# Editing a minibinder against an HMA domain-containing protein

The target was an HMA domain-containing protein from Pseudomonadota.

Target sequence, possibly a single domain of the protein: METLTLKVDGMTCGGCVASVTRVIEALDGVAKVAVSLEQAQVVMEADTAKVDRAQLVQAIEDAGFEAT

Starting minibinder sequence: SPELEGLPPEIREHLRRMARRMVERMEEARGLSEEEKRRLALRQMEIFKDFLRDHGYPEIGRRIMNRFRRELERSRGRARETLIRFLRRLGLL

A model of the two together, with the target as the first chain:
């Protein structure tokens, strides 16, 4: 497990936080997801043998936000 | 579309971004089996429903998901085309 941080653009409210949390938590190998509206970021523990940054970015983009 | 009536314009525009992304995901999935495409389409529409719930519109999300499920059942192996047609009927493409 590794700590990963992604920048997330387009979050403006608590509903956005819930949406980003949900799509990240749905990925296998992800735990302890914390989304910060103020810092425009998501932090998580990830098993990098199961999930990579590109999959995390894609999940956030599928929810209608932008990630890097 | 009357299904999206009452949604604020910013929510509707966000749904359009999601719809465009859904189409991209289905295009990337052309090599998958029909069963895999069906599961992908359902997963994407679930994200749509959950977004609406998270923003205070759970009834709209449930109705849209239920209608999509029924249409997907009737399509029998045309998941990509069914999703695109459905999103167009909602006014999102």
């Amino acid at each position: 497990m590794e700590t990963l941080t992604l920048k997330v653009d387009g979050m403006t409210c608590g509903g956005c936080v819930a949406s980003v949390t949900r799509v990240i938590e749905a990925l296998d190998g992800v735990a302890k997801v914390a989304v910060s509206l103020e810092q425009a970021q998501v932090v998580m523990e990830a098993d990098t043998a199961k999930v990579d940054r590109a999959q995390l970015v894609q999940a956030i983009e599928d929810a209608g936000f932008e990630a890097t | 579309s009357p299904e999206l009536e009452g949604l604020p314009p910013e929510i509707r525009e966000h749904l359009r971004r999601m719809a465009r992304r859904m189409v991209e995901r289905m295009e990337e999935a052309r090599g998958l089996s029909e069963e895999e495409k069906r599961r992908l389409a359902l997963r994407q529409m679930e994200i749509f429903k959950d977004f609406l719930r998270d923003h205070g519109y759970p009834e709209i999300g449930r109705r849209i998901m239920n209608r999509f499920r029924r249409e997907l059942e009737r399509s029998r192996g045309r998941a990509r085309e069914t999703l695109i047609r459905f999103l167009r009927r909602l006014g999102l493409l």

All structures were computer models, and all binding effects were predicted from them rather than measured.

## 1. D54N

When D54N was introduced, the predicted complex was tighter. On binder helix 2, D54 had formed a salt bridge with target R22 and hydrogen bonds to the side chain and backbone of target S19. The neutral asparagine still lay against target G15 and A18 and bonded to the S19 side chain, but gave up the bridge and the backbone bond. These losses did not explain the gain. The variant became the parent, the design on which further edits were made.

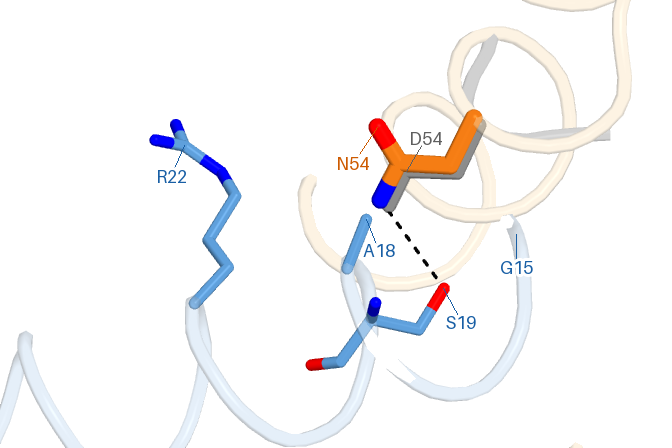
D54N beside target G15, A18, S19 and R22, with the old side chain gray, the new one orange and target residues blue. The close-ups each come from a single predicted structure, whose polar contacts are dashed; the text counts only contacts that most of the models share.

## 2. F51D + N54M

The predicted effect of F51D + N54M on binding, judged against the parent, was a large reduction. On helix 2, F51 had grazed target S19, A63 and F65, while N54 bonded to S19. The variant could not be placed reliably on the target. A charge beside nonpolar residues and the loss of a hydrogen-bonding amide were both plausible causes.

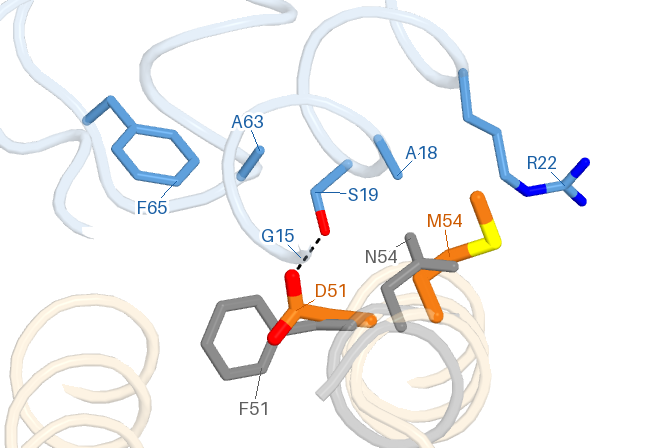
F51D + N54M near target G15, A18, S19, R22, A63 and F65.

## 3. H14F + R21M + R53W + N54W

Benchmarked against the parent, H14F + R21M + R53W + N54W ranked far lower for predicted binding. On helix 1, H14 had hydrogen-bonded to the target backbone at A63, and R21 at E61 and F65, with R21 also bridging to target E66. On helix 2, R53 had sat near target R22 and N54 had bonded to target S19. Largely nonpolar replacements probably sacrificed these bonds, but the model gave no trustworthy arrangement to confirm it.

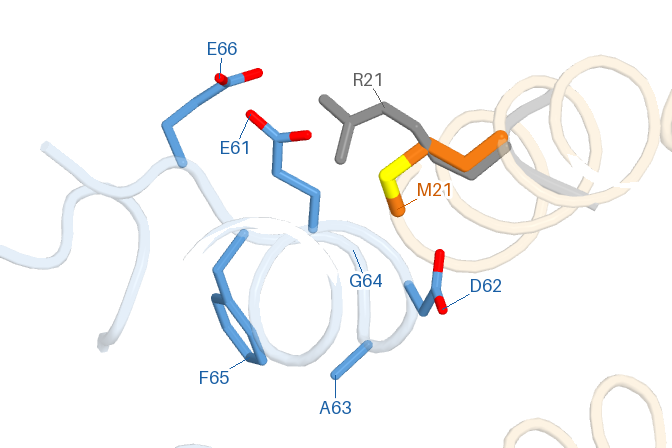
R21M, overlaid on the parent's pose, with target residues E61 to E66.

## 4. H14V + Q44T

The H14V + Q44T variant looked like a large step backward in the predictions. Besides its backbone bond, binder H14 had rested against target G64 and F65, whereas Q44 on helix 2 only brushed target D62. Valine is shorter than histidine and its side chain cannot hydrogen-bond, which may have mattered. However, the new binding geometry was uncertain, and neither edit was tested alone.

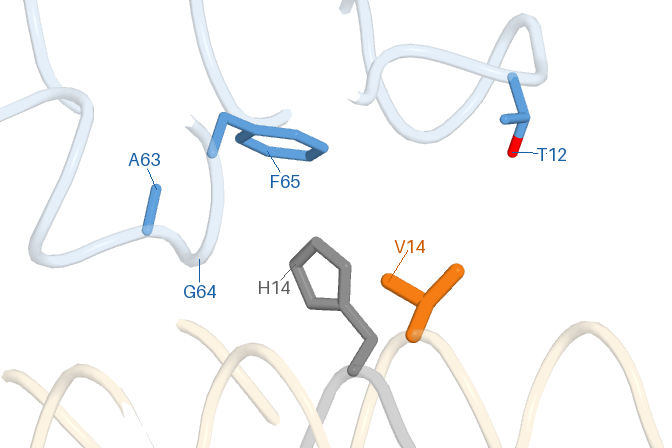
H14V with target T12, A63, G64 and F65.

## 5. R25K

When R25K was introduced, the modelled complex was weaker. R25 on helix 1 had lain against target Q58 and D62, hydrogen-bonding to the first and forming a salt bridge with the second. Lysine kept the D62 contacts but lost Q58, and a new bridge from binder R21 to D62 did not compensate. Charge alone was apparently insufficient, and arginine's longer reach and branched head probably helped it engage both residues.

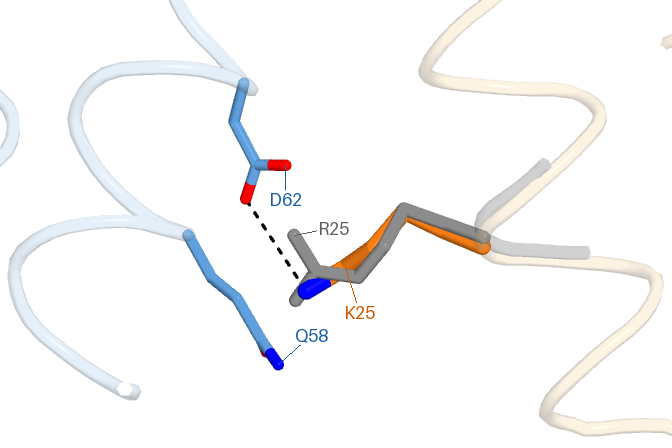
R25K with target Q58 and D62.

## 6. I47V + F51I

The computed effect of I47V + F51I on binding was a large reduction from the parent. I47 on helix 2 had nestled against target V23, D62 and A63, but valine, one carbon smaller, reached only A63. Binder I51 settled against target F65, replacing the light contacts of F51, and binder H55 lost its hydrogen bond to the target C16 backbone. The smaller pair probably filled this mostly nonpolar patch less well.

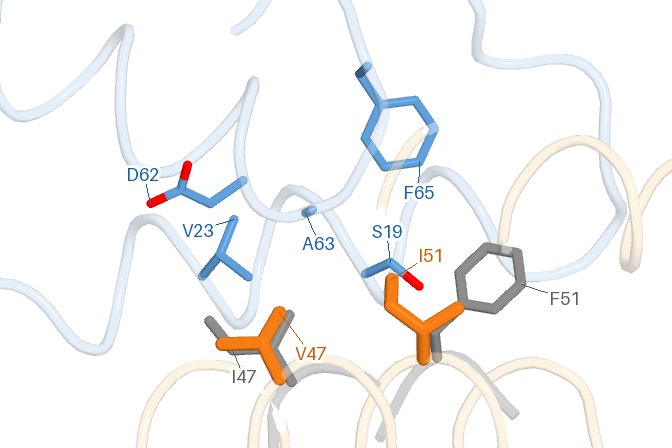
I47V + F51I with target S19, V23, D62, A63 and F65.

## 7. H14W + R17Q + E28T + R53E

Compared with the parent, H14W + R17Q + E28T + R53E ranked much lower for predicted binding. On helix 1, H14 and R17 had bonded to the target backbone at A63 and G64, respectively, and E28 had skimmed target Q58. Binder R53 had been close to target R22. No dependable complex emerged. A bulky tryptophan may have disrupted the fit at position 14, although the four effects could not be separated.

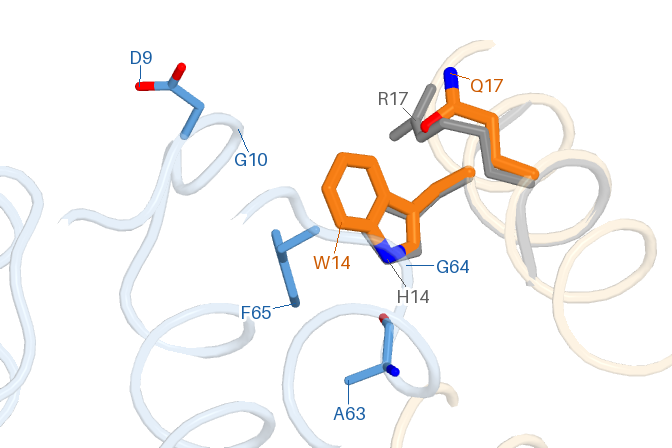
H14W + R17Q, overlaid on the parent's pose, with target D9, G10, A63, G64 and F65.

## 8. R25V + F51Y

In the predictions, R25V + F51Y looked like a step backward. Valine lost the bond to target Q58 and the bridge to target D62, which instead paired with binder R21 and R43. Binder Y51 made only glancing contact with target S19 and F65. The result agreed with a preference for arginine at position 25, though the tyrosine may also have contributed.

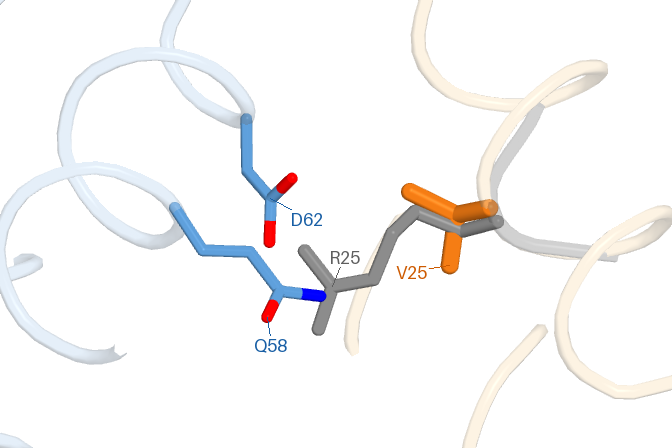
R25V with target Q58 and D62.

## 9. R21I + H55I

When R21I + H55I was introduced, the predicted complex was weaker. Binder I21 leaned on target E61 and D62 but could not reproduce the arginine's backbone bonds or its bridge to target E66. On helix 2, I55 retained contact with target G15 but lost C16, and its neighbour N54 no longer bonded to target S19. Nonpolar contact seemed a poor substitute for these polar interactions.

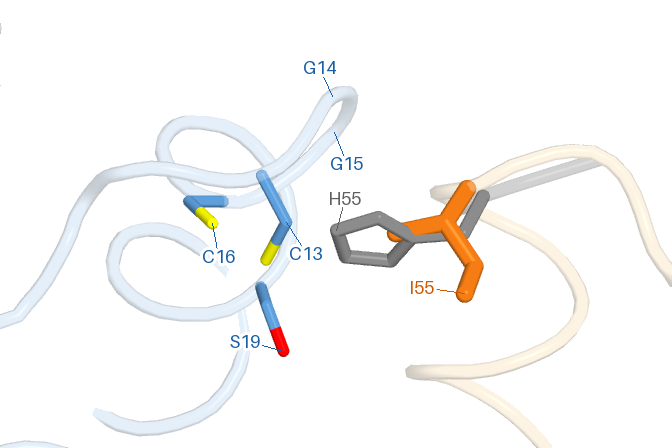
H55I with target C13, G14, G15, C16 and S19.

## 10. R38M + R53E

The predicted effect of R38M + R53E on binding, judged against the parent, was an improvement. Both edits lay on helix 2, where position 38 had no persistent target contact before or after. R53 had held a positive charge near the positive target R22. E53 made no stable contact either, so relief of repulsion was the likeliest explanation, although R38M could not be excluded. The same R53E edit had appeared in variant 7, where its companions may have masked any benefit. This variant became the parent.

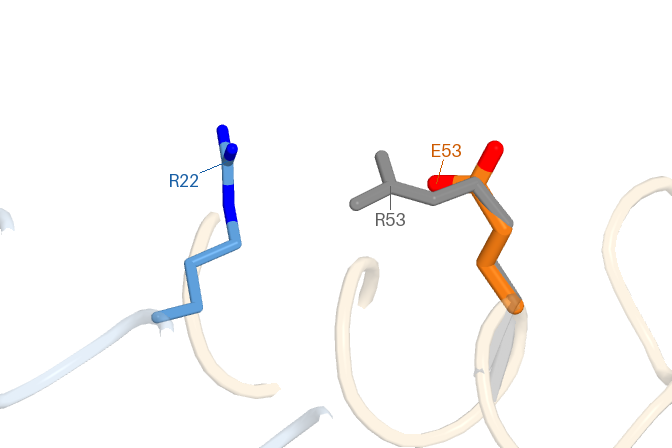
R53E with target R22.

## 11. R25K + D50A

Benchmarked against the new parent, R25K + D50A ranked far lower for predicted binding. Lysine again kept target D62 and lost Q58. On helix 2, A50 still touched target R22 but lacked the aspartate's salt bridge, and binder R21 lost its bridge to target E66. The drop exceeded that of R25K alone, suggesting a role for the D50 charge, although the parents differed.

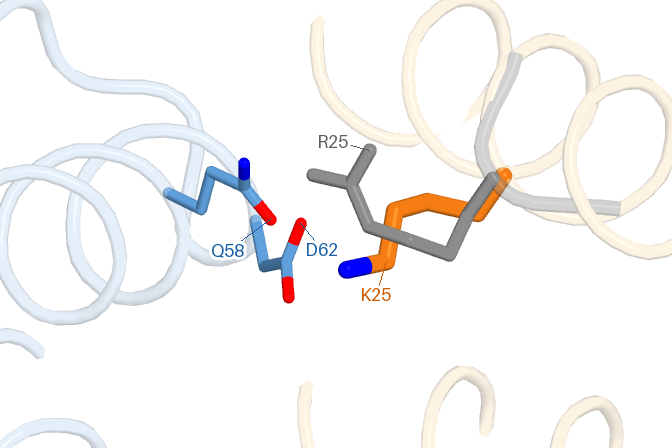
R25K beside target Q58 and D62.

## 12. M18I + F48M

The M18I + F48M variant looked like a wash in the predictions. Position 18 on helix 1 met target A63 with either hydrophobic side chain, while position 48 on helix 2 had no lasting target contact. Binder R21 exchanged its bridge to target E66 for one to D62. The parent was retained.

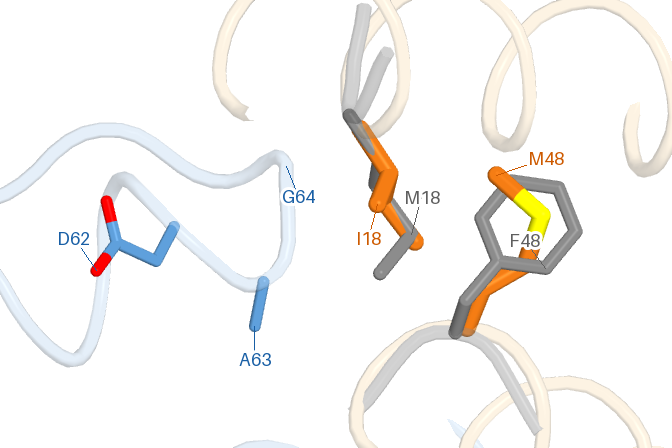
M18I + F48M with target D62, A63 and G64.

## 13. Q44L + K49R + R62E + A79S

When Q44L + K49R + R62E + A79S was introduced, the modelled complex was tighter. Binder L44 sat against target D62, which glutamine had scarcely reached. Binder positions 49, 62 and 79, on helices 2, 3 and 4, made no consistent target contact. Elsewhere, binder E53 gained a bridge to target R22, binder R21 gained one to target D62 while losing E66, and binder R17 lost its bond to target G64. Closer packing and the new charge pairs may have helped, but no single edit could be credited. All four were carried forward.

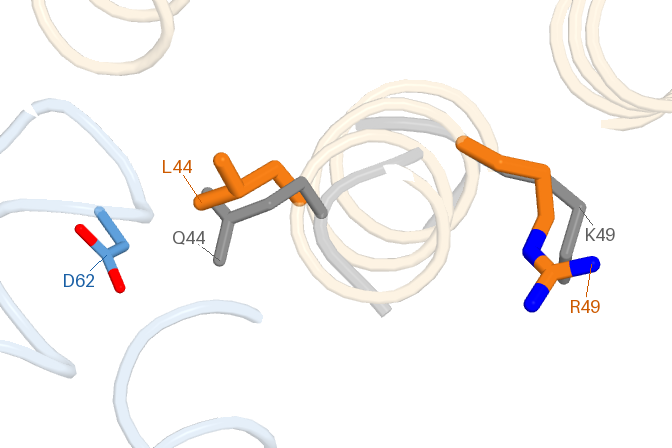
Q44L + K49R with target D62.

## 14. P2S

The computed effect of P2S on binding, relative to the parent, was about neutral. This loop position near the binder's N-terminus made no sustained target contact as proline or serine. The edit was not kept.

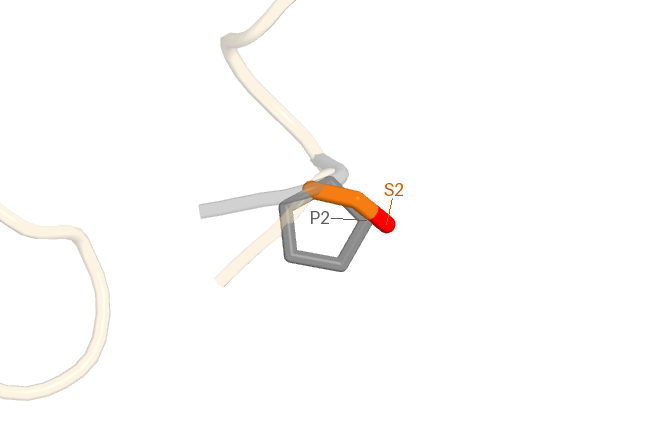
P2S, with no target residue near enough to be drawn.

## 15. E34P + E46R + I47T + N54D

Set against the parent, E34P + E46R + I47T + N54D ranked lower for predicted binding. All four lay on helix 2, with positions 34 and 46 not engaging the target. T47, like valine earlier, kept target A63 but lost V23 and D62. Binder D54 regained the bridge to target R22 and lost contact with target G15. Reduced packing and reversal of the first edit were both plausible costs, as was proline in a helix.

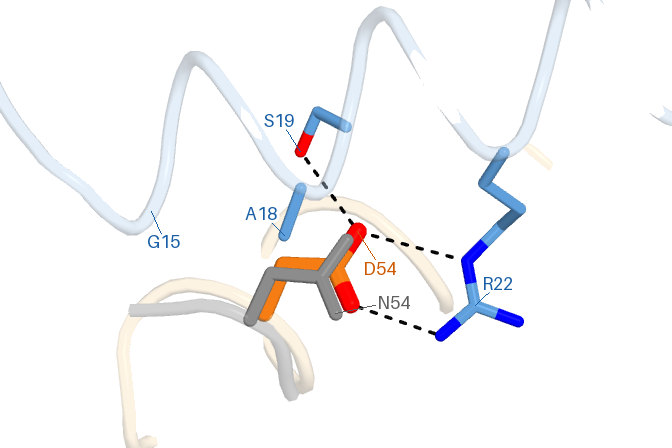
N54D with target G15, A18, S19 and R22.

## 16. D50F

The D50F variant looked like a step backward for predicted binding. Phenylalanine still lay against target R22 but could not form the salt bridge, and a new bridge from binder R43 to target D62 did not make up the difference. Together with variant 11, this suggested that position 50 needed its negative charge.

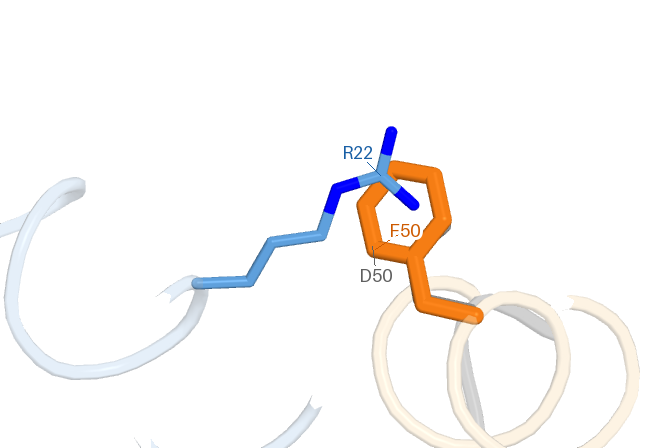
D50F with target R22.

## The final design and its lessons

Variant 13 was the best overall, carrying R38M + Q44L + K49R + R53E + D54N + R62E + A79S. Its predicted binding was far better than that of the starting design, and its interface was modelled with confidence.

Final sequence: SPELEGLPPEIREHLRRMARRMVERMEEARGLSEEEKMRLALRLMEIFRDFLENHGYPEIGERIMNRFRRELERSRGRSRETLIRFLRRLGLL

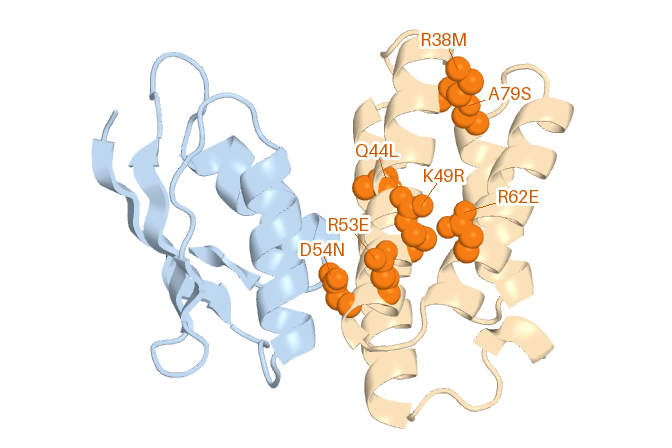
The final complex, with the target pale blue, the binder pale orange and side chains changed from the start as orange spheres.

The predictions favored matching the target's two charged regions. Binder R21 and R25 suited the acidic patch at target E61 and D62, while binder D50 and E53 paired with target R22. Hydrophobic side chains covered target V23, D62 and A63: isoleucine at binder position 47, leucine at 44, and methionine or isoleucine at 18. Polar residues supplied hydrogen bonds, from binder H14 and H55 to the target backbone at A63 and C16, and from binder N54, preferred over aspartate, to target S19.

The predictions disfavored shortening binder R25 or removing the charge of D50. Evidence from combined edits also argued against shrinking I47, replacing F51, keeping a positive charge at position 53, and exchanging H14, R21, N54 or H55 for hydrophobic residues.